Editing an antibody Fv against a winged helix protein

The starting design is an antibody Fv whose VH and VL loops sit on a winged helix DNA-binding domain-containing protein from Polynucleobacter. All structures and outcomes described here come from computation, and none has been measured in an experiment.

Target sequence: MGNTYLRFFRLMSAINNPAFPTLDDTSRKILEVVSAEAYLSNRYLTVKQLIEMNALGSKANLHSRLLGLVESGYIKLVPQSDARYKDIIPTAKTKKYFDTLSKAIKKSLEA

Starting design: VH: QVQLQQSGAEVKKPGESLKISCEASGYTFTTGWIGWVRQMPGKGLEWMGIIWPGDSYKRYSPPFQGQVTITADRSITTAYLEWSSLKASDTAMYYCARIGQSEYNWIFDPWGQGTLVTVSS VL: DIQMTQSPDSLAVSLGERATINCESSQTLYDDFNDKNYLAWYQQKPGQPPKLLISWASDRASGVPDRFSGSGSGTSFTLTISSLQAEDVAVYYCQQYFSIPGTFGQGTRLEIK

Predicted starting complex, target first:
Amino acid sequence: MGNTYLRFFRLMSAINNPAFPTLDDTSRKILEVVSAEAYLSNRYLTVKQLIEMNALGSKANLHSRLLGLVESGYIKLVPQSDARYKDIIPTAKTKKYFDTLSKAIKKSLEA
Amino acid sequence: QVQLQQSGAEVKKPGESLKISCEASGYTFTTGWIGWVRQMPGKGLEWMGIIWPGDSYKRYSPPFQGQVTITADRSITTAYLEWSSLKASDTAMYYCARIGQSEYNWIFDPWGQGTLVTVSS
Amino acid sequence: DIQMTQSPDSLAVSLGERATINCESSQTLYDDFNDKNYLAWYQQKPGQPPKLLISWASDRASGVPDRFSGSGSGTSFTLTISSLQAEDVAVYYCQQYFSIPGTFGQGTRLEIK
């Protein structure tokens, strides 16, 4: 039995998965951060909170990537009553994306 | 090109139900907000509500909450405005419009051609 | 809700002359985080739906002639048509998108004198 992570990588590489878009590294990191807050911490980050995360990139680049994720159907931006603040909410497409990854991880653990 | 095609004019009596439509084309329907705007005869524009067609999440302006229902059918890329019981005061022109998610959030562009609803005895 | 008040209610201007329409909000539309004013202008010609002219108080929408300009900040905004043309006869609306619902001004009717 080989390394679990390398088996996972091989499974993902061998799967012809149309739900696995060509996301650049920054877009993928944004989706992970937003989704972890939503699914694990039960709260939504705002656009302002995300673009201030300097470790992920510049404000302009992060904002551009967020809009790309909206257009690709992964997130929606929902205004609060003060519409300067928008909640970043993962869609069903995002849930499917992470469920697919989760299934591959579980398969990689099998003996 | 983005287009919003609305259903034709309606003449109704008080108490009747009505569902008017807004068919969208030229963009990804499920990833763009659609808004509805009322214009009473000789009056200005009133923001009624918005819908995210991907999951039917909606927001209404307080005067319209509980007075109308905004829905969407993703299979035919169409949004709807619906009354269960029309009143004479519902007589107006109704517009649908796309709302951008980028720098033009809550800005209406483009607009449908409008649906005139006339409610009279 | 943010109240939007336009002035004048109607305006008659000679061809080639300057037209000025004012819009005032009940609270500031300026956000110093992005240095933007959340204000749009629309044109509605007779028998037609509204058409977006200006966003962010001063940014012309695609295809809008440069005789249309927007200015102002905070609570006071102006739409200017530098040289009025016959096709500019319309009702003009301002709209705030600082808060939900995105309220409109009552409209300003522009006519040829």

Residues are numbered sequentially along each chain, not by an antibody numbering scheme. The Fv lies mainly along the target's Lys76 to Lys86 stretch, which runs from a strand through a loop and back into a strand. VH covers the strand portions and VL covers the loop, with CDR-L1 also reaching a helix at target Lys48, Ile51 and Glu52. Each trial edits the running best, initially this design, and is compared with it.

Trial 1. The edit is VL F98Y, in CDR-L3. Phe98 rests against target Arg84 and makes a backbone hydrogen bond with target Ala83. The edit renders the binder neither more nor less potent in the prediction. Tyr98 keeps those contacts and adds hydrogen bonds to Arg84. Exposed polar groups already bond with water, which may explain why the additions bring no clear gain. The edit is not kept.

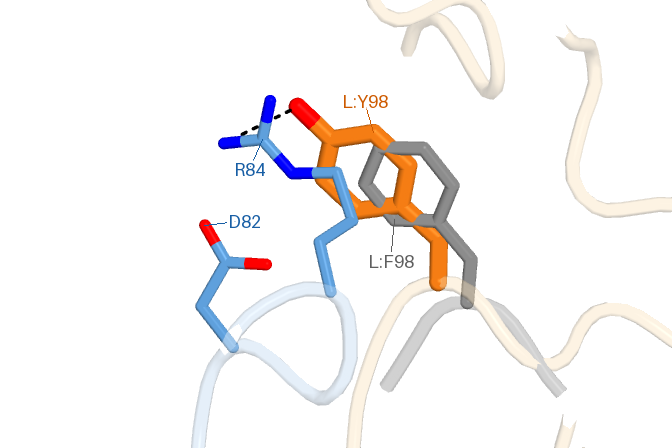
VL F98Y beside target Asp82 and Arg84, with the old side chain in gray, the new one in orange and target residues in blue. Only one of the repeated predictions is pictured each time, with dashes for its possible hydrogen bonds; some don't hold up in repeat predictions, and the text doesn't count them.

Trial 2. The edit is VH W33F, in CDR-H1. Trp33 hydrogen-bonds to the backbone of target Leu77 and lies against target Val78. For this edit, predicted binding is lower. The variant cannot be placed reliably on the target, so its contacts are unknown. Phenylalanine is smaller and lacks the indole NH, so it probably cannot hold the strand as tryptophan does. Trp33 stays.

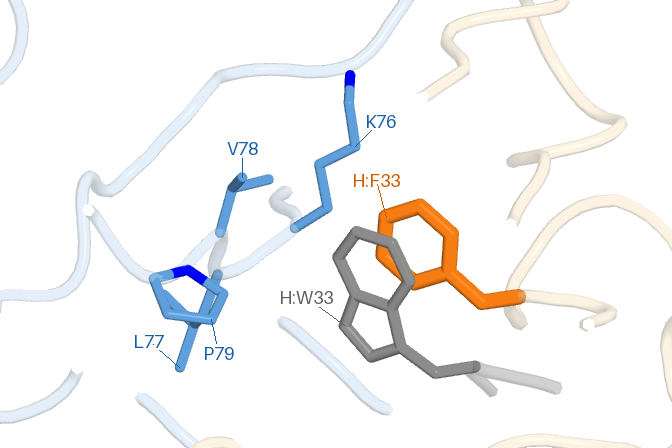
VH W33F beside target Lys76, Leu77, Val78 and Pro79.

Trial 3. The edit is VH S102V, in CDR-H3, where Ser102 has no consistent contact with the target. The variant is expected to engage the target about as strongly as the running best does. Val102 makes no lasting contact either, although nearby VH Tyr104 now touches target Lys86. The position seems to contribute little with either side chain, and serine is retained.

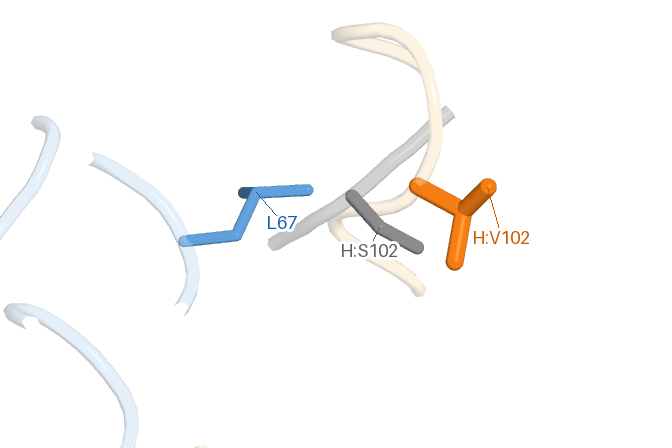
VH S102V with target Leu67.

Trial 4. Three VH edits come together: W52I in CDR-H2, and Q101F and N105Q in CDR-H3. Trp52 lies against target Lys76, Gln101 has no regular partner, and Asn105 only grazes target Lys86. Predicted affinity decreases sharply relative to the running best, and no trustworthy arrangement of the complex emerges. Losing the broad ring beside Lys76 is a plausible cause, but the CDR-H3 edits could also disturb their loop. The effects cannot be separated, and all three edits are dropped.

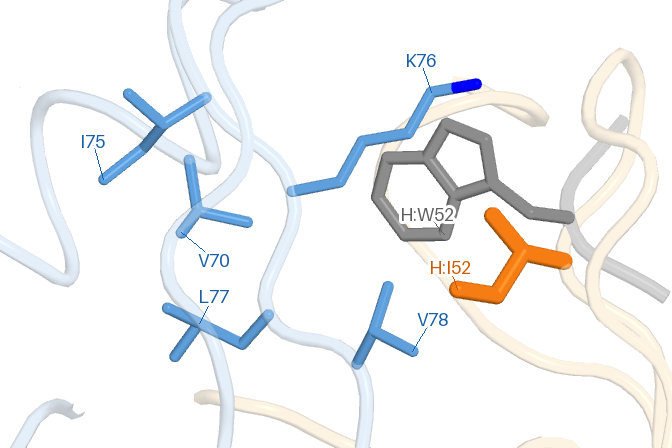
VH W52I beside target Val70, Ile75, Lys76, Leu77 and Val78.

Trial 5. The edit is VL G102W, in CDR-L3. Gly102 has no side chain and no stable contact with the target. When it is replaced, modelled binding strengthens. Trp102 settles against target Pro79 and Ala83, while VL Ile100 shifts from Ala83 to target Ser81. VH Trp106 gains a hydrogen bond to the Ala83 backbone, and VH Tyr104 reaches target Lys86. The large ring likely fills unused space beside the nonpolar part of the target loop. This variant becomes the running best.

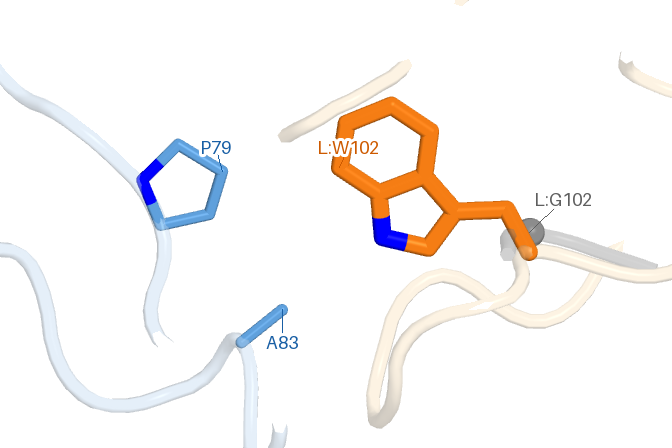
VL G102W beside target Pro79 and Ala83.

Trial 6. The edits are VH G100N in CDR-H3, VL F33Y in CDR-L1 and VL F98Y. Gly100 has no persistent target contact, Phe33 lies on target Lys48, Ile51 and Glu52, and Phe98 meets target Ala83 and Arg84. Together the edits render the binder more potent in the prediction. Tyr33 hydrogen-bonds to Glu52, though it loses touch with Ile51 in this model, and Tyr98 hydrogen-bonds to Arg84. Asn100 finds no partner on the target, while VH Tyr104 picks up target Leu66. Hydroxyls suit these charged neighbours, but F98Y alone made no clear difference earlier, and no single edit can be credited. All three are carried forward.

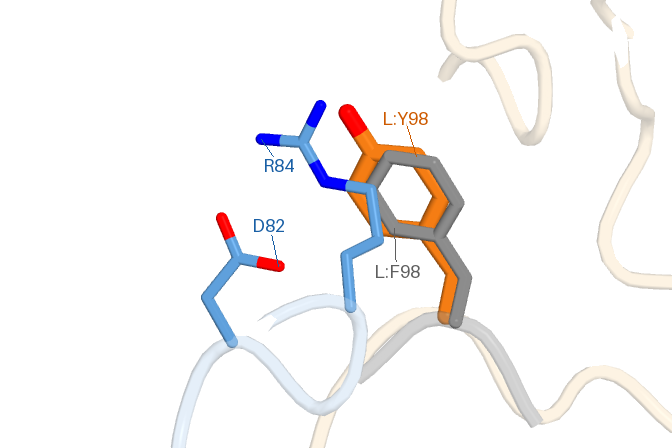
VL F98Y, one of this trial's edits, beside target Asp82 and Arg84.

Trial 7. The edit is VL I100N, in CDR-L3. Ile100 nestles against target Pro79 and Ser81 and shares a backbone hydrogen bond with Ser81. For this edit, computed binding is much lower. Asn100 keeps the Ser81 contacts and hydrogen-bonds to the backbone of target Gln80, but it leaves Pro79. VH Tyr104 also loses its bond to the backbone of target His63. The new polar contact apparently cannot replace nonpolar cover over the proline, so Ile100 stays.

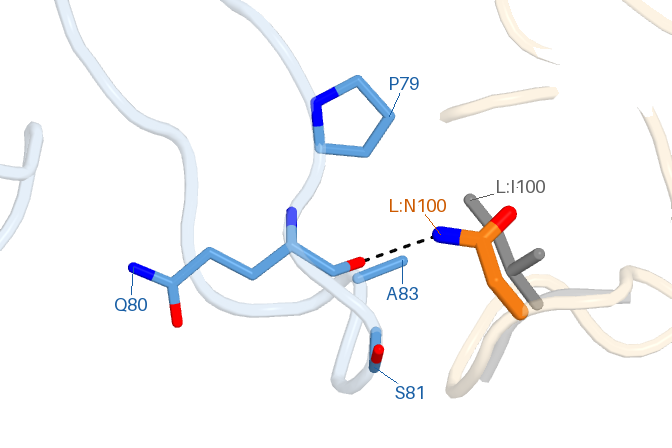
VL I100N beside target Pro79, Gln80, Ser81 and Ala83.

Trial 8. The edit is VH D55N, in CDR-H2, where Asp55 forms a salt bridge with target Lys76. The variant is predicted to engage the target far less strongly than the running best does, and its position on the target is uncertain. Asparagine has nearly the same shape as aspartate but is neutral, which points to the lost charge as the cause. The edit is set aside.

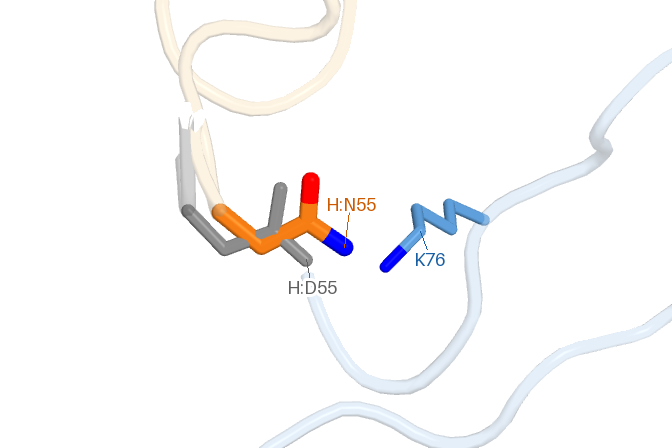
VH D55N beside target Lys76, with the variant laid onto the earlier design's pose.

Trial 9. The edit is VL Y97T, in CDR-L3. Tyr97 only brushes target Ala83. Following the edit, predicted affinity increases over the running best. Thr97 is just as marginal a contact, and the changes appear elsewhere. VH Ile50 now meets target Pro79 and VH Trp106 presses on Ala83, while VH Tyr104 gives up target Leu66 and a hydrogen bond to target His63. A smaller side chain may let neighbours settle around the target loop, though the contacts do not establish this. The variant becomes the running best.

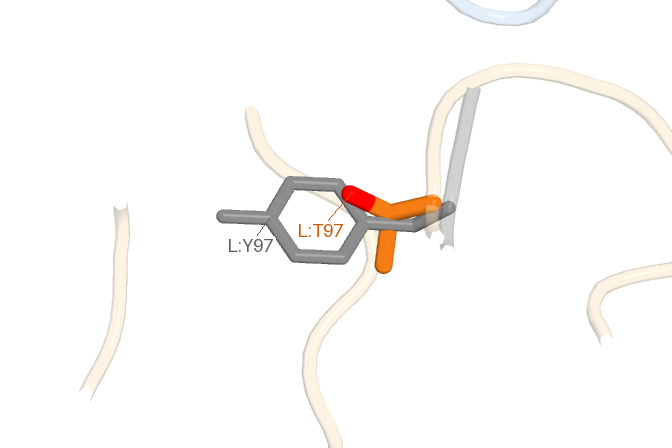
VL Y97T, with no target residue close enough to be drawn.

Trial 10. The edits are VH Y104W, VL Y38E and VL W102F. Tyr104, in CDR-H3, lies among target Val47, His63, Leu67, Leu77 and Lys86, with hydrogen bonds to the His63 backbone and to Lys86. Tyr38, in CDR-L1, rests on target Arg84, and Trp102 covers target Pro79 and Ala83. When these edits are applied, modelled binding weakens greatly. Trp104 keeps the packing and adds target Leu66 but loses the hydrogen bonds. Glu38 does not hold Arg84 despite its opposite charge, and Phe102 no longer reaches Pro79. CDR-L1 also rearranges, with VL Asp32 taking the Arg84 salt bridge from VL Asp31 and VL Tyr33 reaching target Lys59. Any of these changes could contribute, and none of the edits is kept.

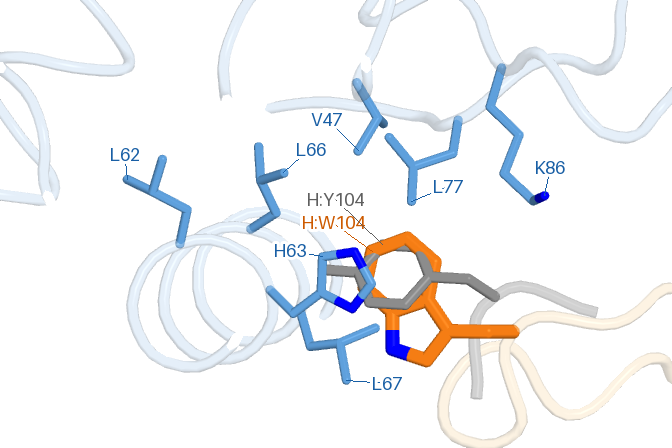
VH Y104W among target Val47, Leu62, His63, Leu66, Leu67, Leu77 and Lys86.

Trial 11. The edit is VH W106F, in CDR-H3. Trp106 spans target Val78, Pro79, Ala83 and Lys86 and hydrogen-bonds to the Ala83 backbone. The edit renders the binder less potent in the prediction. Phe106 retains only Pro79 and Lys86, and VH Ile50 slips off Pro79. This site probably needs both the breadth of the indole and its ability to donate a hydrogen bond. Trp106 remains.

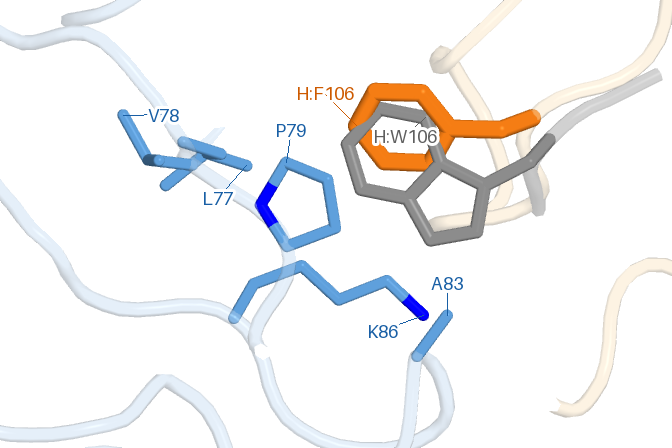
VH W106F beside target Leu77, Val78, Pro79, Ala83 and Lys86.

Trial 12. The edit is VL D31Q, in CDR-L1. Asp31 sits against target Arg84 and forms a salt bridge with it. For this edit, expected binding is much lower. Gln31 still touches Arg84 but cannot pair with its charge. Hydrogen bonds from VL Tyr33 to target Glu52 and from VH Arg59 to target Ser81 also disappear. The salt bridge likely helps position the surrounding interface, and Asp31 is kept.

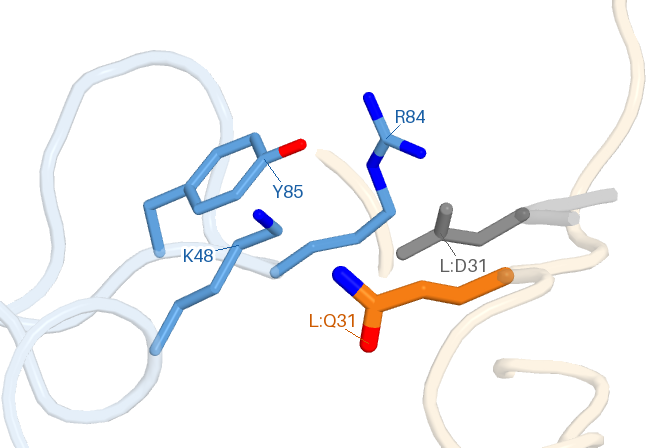
VL D31Q beside target Lys48, Arg84 and Tyr85.

Trial 13. The edit is VH D55S, again at the aspartate paired with target Lys76. The variant is modelled to engage the target far less strongly than the running best does. Ser55 hydrogen-bonds to Lys76, but VH Tyr57 loses contact with that lysine and VH Ile50 with target Pro79. Taken with D55N, this suggests that a neutral polar group cannot stand in for the negative charge. Asp55 stays.

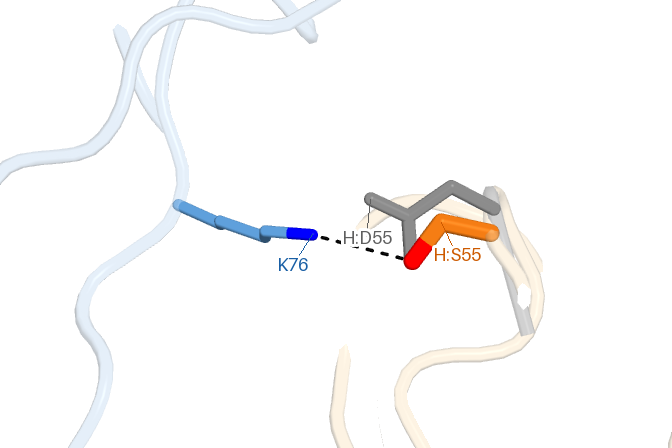
VH D55S beside target Lys76.

Trial 14. The edit is VH W33I, replacing the tryptophan that bonds to the target Leu77 backbone and covers target Val78. Predicted affinity decreases relative to the running best. Ile33 hardly reaches Leu77, and VH Trp52 takes over both the backbone bond and the Val78 contact. That compensation seems incomplete, since VH Ile50, Arg59 and Tyr104 each lose an interaction. Like phenylalanine, isoleucine lacks the indole's size and NH, which probably explains both results. The edit is not kept.

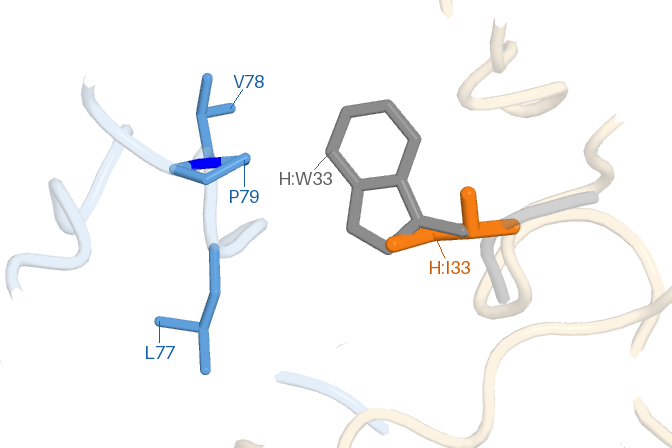
VH W33I beside target Leu77, Val78 and Pro79.

The best design overall is the one from trial 9, carrying VH G100N and VL F33Y, Y97T, F98Y and G102W. It is predicted to bind far better than the starting design, and its interface is modelled with confidence.

Final design: VH: QVQLQQSGAEVKKPGESLKISCEASGYTFTTGWIGWVRQMPGKGLEWMGIIWPGDSYKRYSPPFQGQVTITADRSITTAYLEWSSLKASDTAMYYCARINQSEYNWIFDPWGQGTLVTVSS VL: DIQMTQSPDSLAVSLGERATINCESSQTLYDDYNDKNYLAWYQQKPGQPPKLLISWASDRASGVPDRFSGSGSGTSFTLTISSLQAEDVAVYYCQQTYSIPWTFGQGTRLEIK

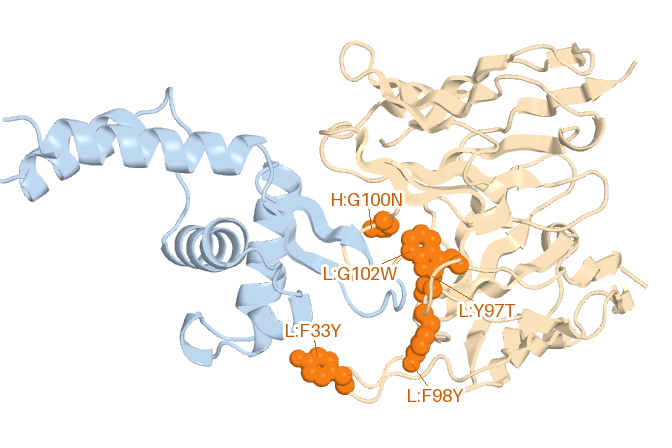
The whole final complex, with the target in pale blue, the binder in pale orange and the side chains that differ from the start as orange spheres.

For this target, the predictions favor acidic partners for its basic residues: aspartate at VH 55 for Lys76 and at VL 31 for Arg84. They favor tryptophan at VH 33 and VH 106, where it combines broad packing with hydrogen bonds to the target backbone at Leu77 and Ala83. Target Pro79 is best served by nonpolar cover, including VL Ile100 and Trp102, and threonine is preferred to tyrosine at nearby VL 97. Tyrosines at VH 104 and VL 33, 38 and 98, along with VH Trp52, complete the modelled interface, although the evidence for them is less direct.

The edits to avoid, according to the predictions, are those that neutralize either aspartate, shrink the tryptophans at VH 33 or VH 106, or trade packing on Pro79 for a polar contact. An extra hydrogen bond does not by itself ensure stronger predicted binding.